# Shaping a minibinder for RNA-free ribonuclease P

The surface we want to cover combines a strand, a largely hydrophobic helix face and loops bearing charged side chains. It belongs to RNA-free ribonuclease P from Methanothrix thermoacetophila.

Here is the target: MLRQRFVFDTTALTDSQAWESEGCTTLCEGMSAILHRVAQARLHLGISCYVPYPSVYNEIRDFVRNNNCDIAILGKIDTWLVKKTPDRYRVKIPSKIFYEYVDYMRSRINKGMNVSEEAIWEAVSRCLSISATGEGREQMREEIEREVVGSIIRKFREKYRAALRYGILDSAPDIDVLLLAKDLDAAVVSQDLGIQRWAEQLGLRFMEARAFPQMVREYMSFVPLHTEELEDRMV

Here is our starting minibinder: MRRRVRVFILPFFNRPLAMVGIDHGDDEVELFLSDDEEVIREIARRLRESPDEVLRFIERLRR

Every structure and binding effect here is inferred by computation, not observed.

The binder's third strand pairs with target V91 and I93, while its first two strands cover the helix around F98 and V102. Residues numbered up to 63 are the binder's; all higher numbers are the target's. Each round edits the running best, initially this starting design.

## 1. F13R/L33I

Loop residue F13 rests against target R165, and L33, on the third strand, against R88 and L179. The F13R/L33I variant gains predicted affinity and becomes the running best.

R13 forms a salt bridge and a backbone hydrogen bond with D170, while I33 keeps R88 but loses L179. Pairing with the acidic loop residue probably helps, though neither edit is tested alone.

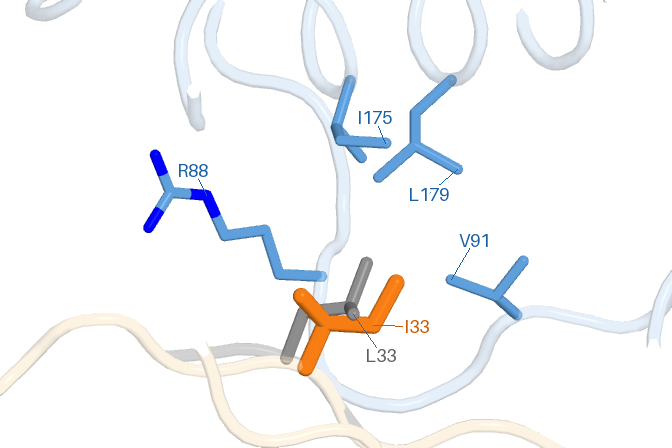
L33I beside target R88 and L179, with the old side chain gray, the new one orange and target residues blue. Here and below, any dashes link polar atoms that lie close in one sampled model; the text counts only contacts that most of the models share.

## 2. E30D/L31A/V39I

On the third strand, E30 grazes V91, and L31 contacts V91, I93 and F98. Helical V39 has no lasting contact. E30D/L31A/V39I leaves the modelled hold tighter, and we keep all three edits.

A31 gives up F98 but preserves strand pairing, D30 remains peripheral, and I39 brushes Y89. A smaller residue at 31 may let the strands settle together.

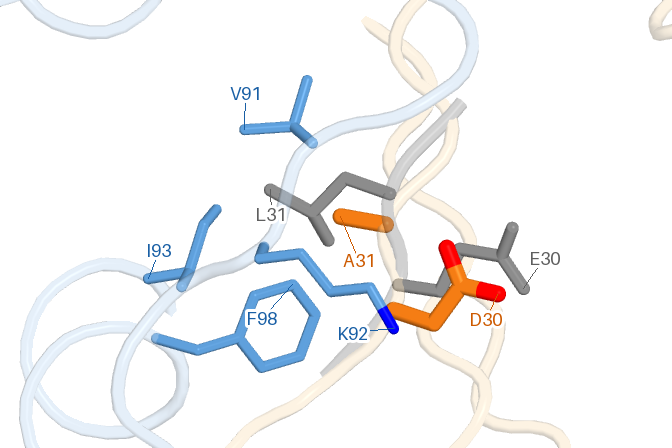
L31A/E30D with target V91, K92, I93 and F98.

## 3. F12I/R13K/D30Y

Loop residue F12 nestles among M105, D170, S171, A172 and I175. R13 pairs with D170, and D30 skims V91 and K92. With F12I/R13K/D30Y, the binder is predicted to hold the target far less firmly.

I12 retains only M105 and D170, K13 keeps the salt bridge without the backbone bond, and Y30 meets K92. A poorly seated loop may be responsible.

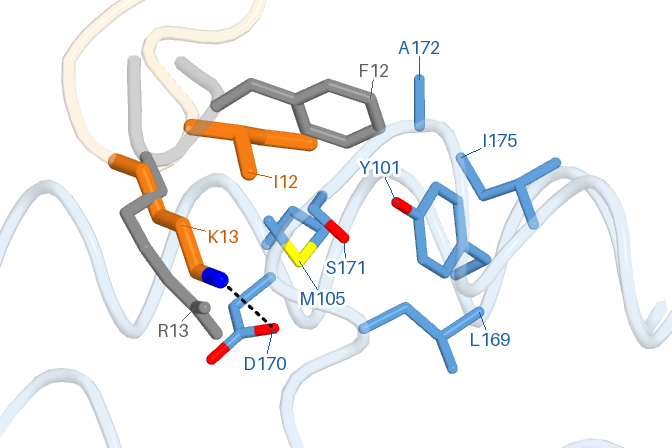
F12I/R13K near target M105, D170, S171, A172 and I175.

## 4. D30V/A31D/L61W

Next to the lightly engaged D30, A31 sits against V91 and I93; helical L61 touches Y89. The D30V/A31D/L61W variant suffers a large loss of predicted affinity.

No reliable binding arrangement emerges, so contacts cannot explain this. Burying aspartate's charge among hydrophobic side chains is one plausible cost.

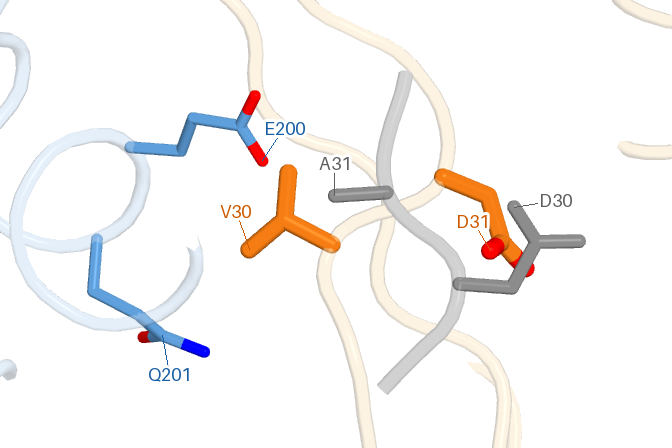
A31D/D30V with target E200 and Q201, the old binder superimposed on the new pose.

## 5. V5I/A31L/I33L

First-strand V5 has no stable partner, while A31 and I33 make backbone bonds to V91 and R88. V5I/A31L/I33L leaves the computed hold about as it was, so the running best stays.

L31 regains F98 and L33 leans on R88, but binder F8 loses R106 and L10 loses M105. The gains and losses may cancel.

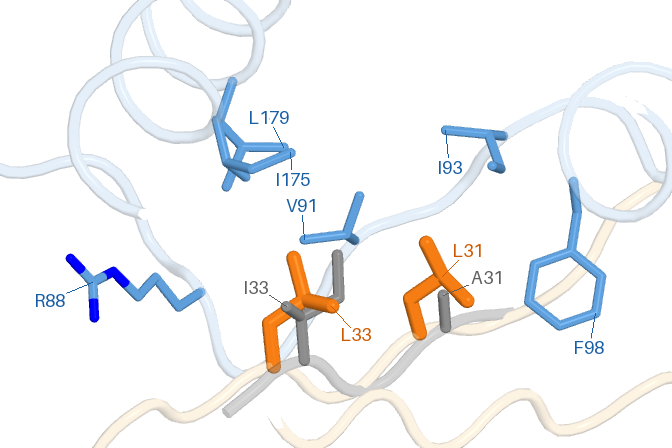
A31L/I33L among target R88, V91, I93 and F98.

## 6. R13H/L61V

R13 engages D170 through both charge and backbone, and L61 lies against Y89. With R13H/L61V, the modelled binder holds the target less firmly.

V61 still reaches Y89. H13 touches L164 and D170 but makes neither of arginine's bonds. Shorter and mostly neutral, histidine probably suits this acidic spot less well.

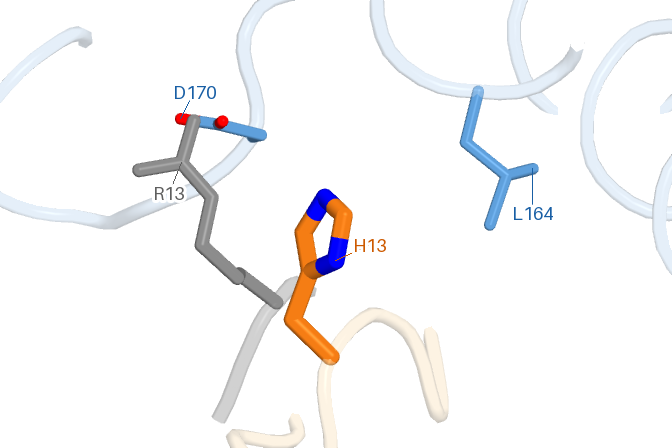
R13H beside target L164 and D170.

## 7. F8Y/F12L/A31L/V54A

First-strand F8 covers F98, Y99, V102 and R106, and F12 spans M105 and the D170 region. A31 pairs with V91; helical V54 has no steady contact. The F8Y/F12L/A31L/V54A variant loses predicted affinity.

L31 adds F98, but Y8 keeps only F98 and V102, and L12 only D170 and S171. Thinner coverage of the target's helices is a likely cause.

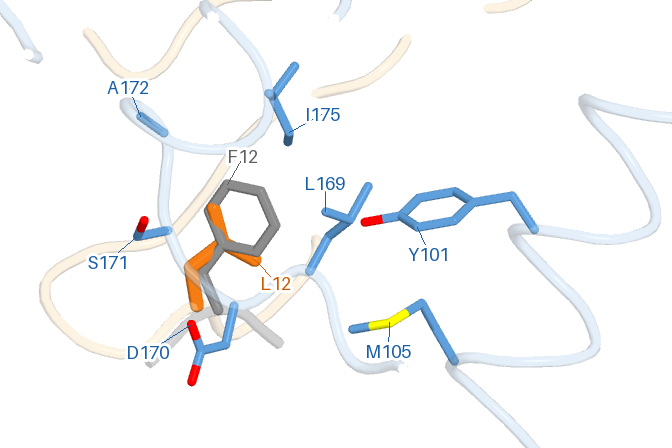
F12L with target M105, D170, S171, A172 and I175.

## 8. R13K/N14K/D27G

In the binder's loops, R13 bonds to D170, N14 has no regular partner, and D27 bonds through its backbone to S95. R13K/N14K/D27G leaves the predicted hold slightly tighter, giving a new running best.

K13 and G27 preserve those interactions, and K14 adds none. The contacts don't explain the gain, though they suggest S95 needs only backbone from position 27.

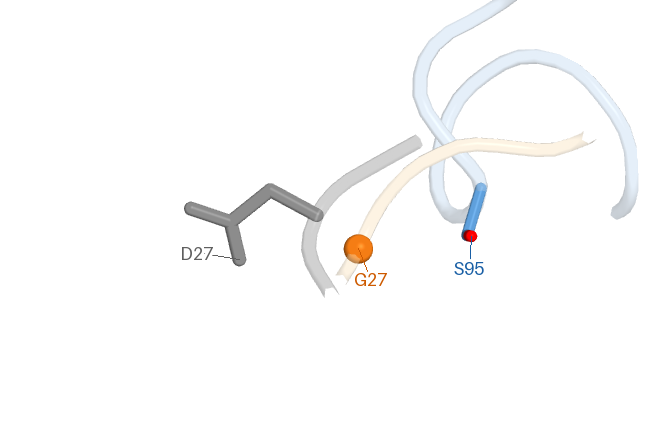
D27G next to target S95.

## 9. F12G/K13R/A44I

F12 still sits between M105 and the D170 region, K13 pairs with D170, and helical A44 has no lasting contact. With F12G/K13R/A44I, the binder is expected to hold the target less firmly.

G12 merely grazes D170. R13 adds bonds to D174 and S171 but approaches the positive R165. Lost ring packing and charge repulsion could both contribute in this combination.

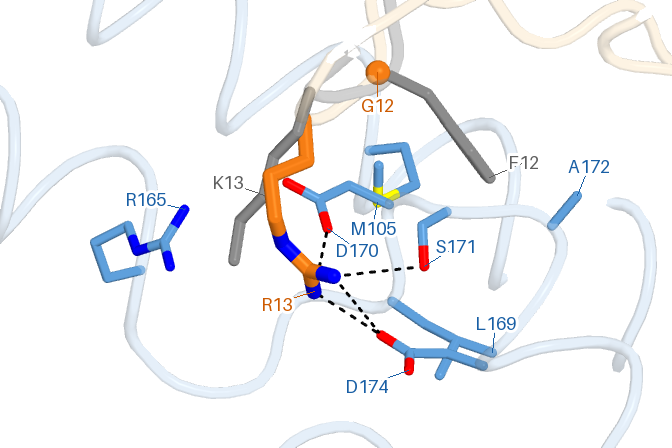
K13R/F12G near target M105, R165, D170, S171 and D174.

## 10. M1S/F12G/K13R/M19I

F12 and K13 start from those same contacts. Terminal M1 has no stable partner, and second-strand M19 lies on F98 and Y101. The M1S/F12G/K13R/M19I variant roughly keeps its predicted affinity, and we stay with the running best.

G12 again loses packing, R13 retains the D170 salt bridge, and I19 keeps methionine's partners. So the ring at 12 is dispensable in this setting. Perhaps strand-favoring isoleucine compensates, or R13 benefits from avoiding R165.

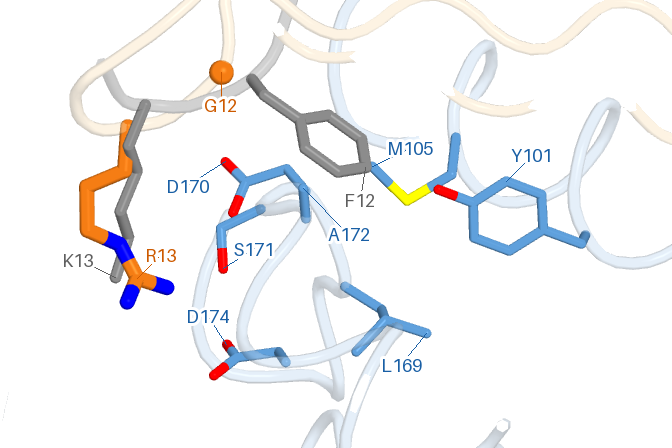
F12G/K13R with target Y101, M105, D170 and D174.

## 11. R4K/R6E/K13R/M19I

On the first strand, R4 has no steady contact and R6 brushes Y99. K13 pairs with D170, and M19 covers F98 and Y101. R4K/R6E/K13R/M19I leaves the computed hold slightly tighter, and all four edits carry forward.

E6 rests on F98 and forms a salt bridge with R106, which also bonds to binder V7's backbone. K4 grazes Y99 and I19 keeps its partners, but R13 disengages. Complementing R106's charge may narrowly outweigh that loss.

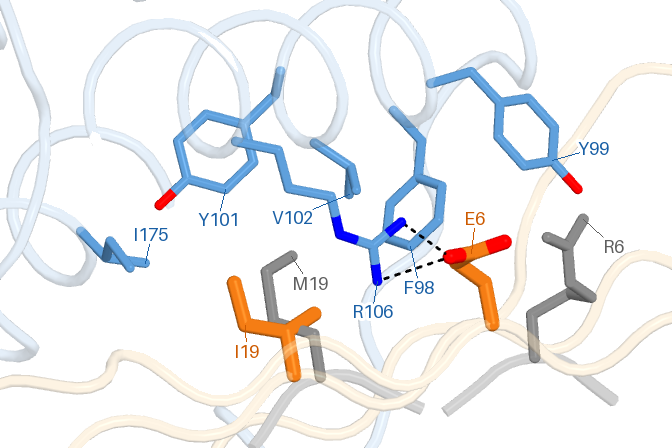
M19I/R6E facing target F98, Y101 and R106.

## 12. E6V/A31I

E6 contacts F98 and R106, while A31 makes its backbone bond to V91. With E6V/A31I, the binder is predicted to hold the target less firmly.

I31 adds packing against V91, I93 and F98. V6 keeps F98 but cannot form a salt bridge, and binder V7 and F8 also lose R106. The added hydrophobic contact apparently fails to replace that network.

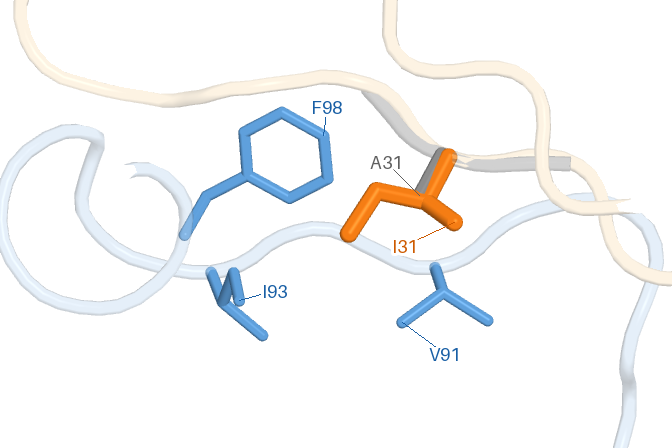
A31I among target V91, I93 and F98.

## 13. E28L/D30E/A31F

Along the third strand, E28's backbone bonds to S95, D30 skims R90 through K92, and A31 pairs with V91. The E28L/D30E/A31F variant loses a great deal of predicted affinity.

E30 gains a salt bridge with R90, and F31 reaches V91, F98, L179 and W198. However, L28 loses the S95 bond, V7 loses R106 and F8 loses V102. The bulky ring may wedge the sheet out of position.

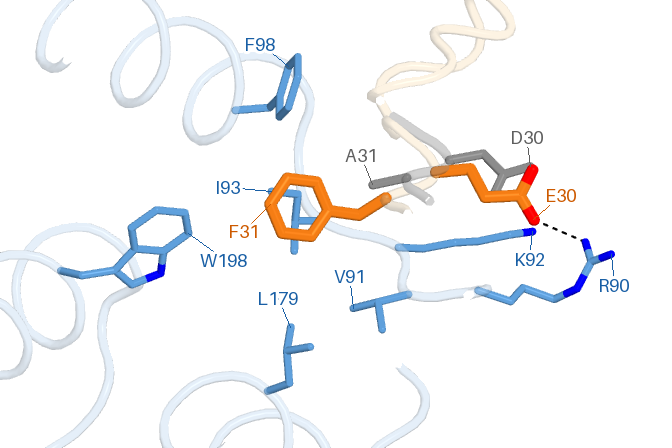
A31F/D30E with target R90, V91, F98, L179 and W198.

## 14. V29F/D35V/R62D

Third-strand V29 pairs with I93 and fits against S95 and F98. Loop residue D35 forms a salt bridge with R88, and helical R62 bonds to Y89 and R90. V29F/D35V/R62D leaves the expected hold far looser.

The binder's placement is too uncertain to read contacts. Crowding at 29, the lost charge at 35 or the reversed charge at 62 could each matter.

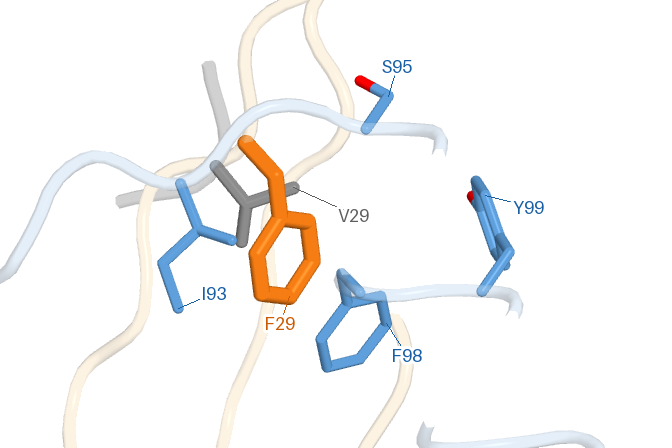
V29F near target I93, S95, F98 and Y99.

## What this target wants

The overall best comes from round 11 and is predicted to bind far better than the start. It carries R4K/R6E/F13R/N14K/M19I/D27G/E30D/L31A/L33I/V39I, and its interface is modelled with confidence.

Its sequence is: MRRKVEVFILPFRKRPLAIVGIDHGDGEVDAFISDDEEIIREIARRLRESPDEVLRFIERLRR

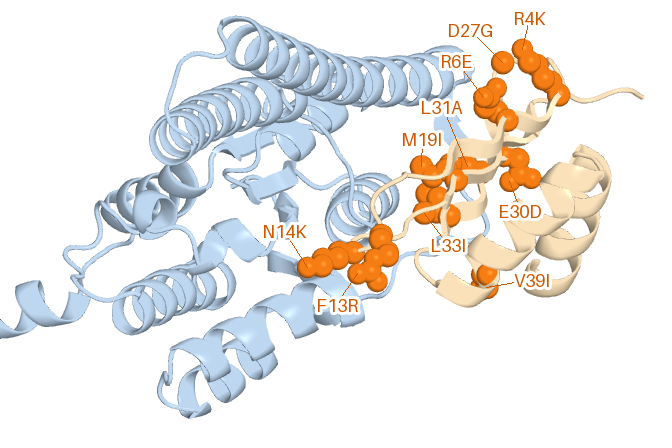
The final complex, with the target pale blue, the binder pale orange and side chains that differ from the start as orange spheres.

The predictions favor backbone pairing from binder positions 27, 29, 31 and 33 to target S95, I93, V91 and R88. Alanine suffices at 31; no variant that enlarges it comes out ahead. Across the target helix, they favor hydrophobic cover from an aromatic F8 and an aliphatic residue at 19. Phenylalanine is the safer choice at 12, although one combination tolerates glycine.

Around that core, the favored design matches charges: binder E6 with target R106, D35 with R88, and a basic loop residue, ultimately R15, with D170. It also keeps R62's hydrogen bond to Y89.

Because the edits come in groups, the warnings are inferences. The predictions lean against a charge at 31, bulky rings at 29 or 31, and trading established polar bonds for extra hydrophobic contact.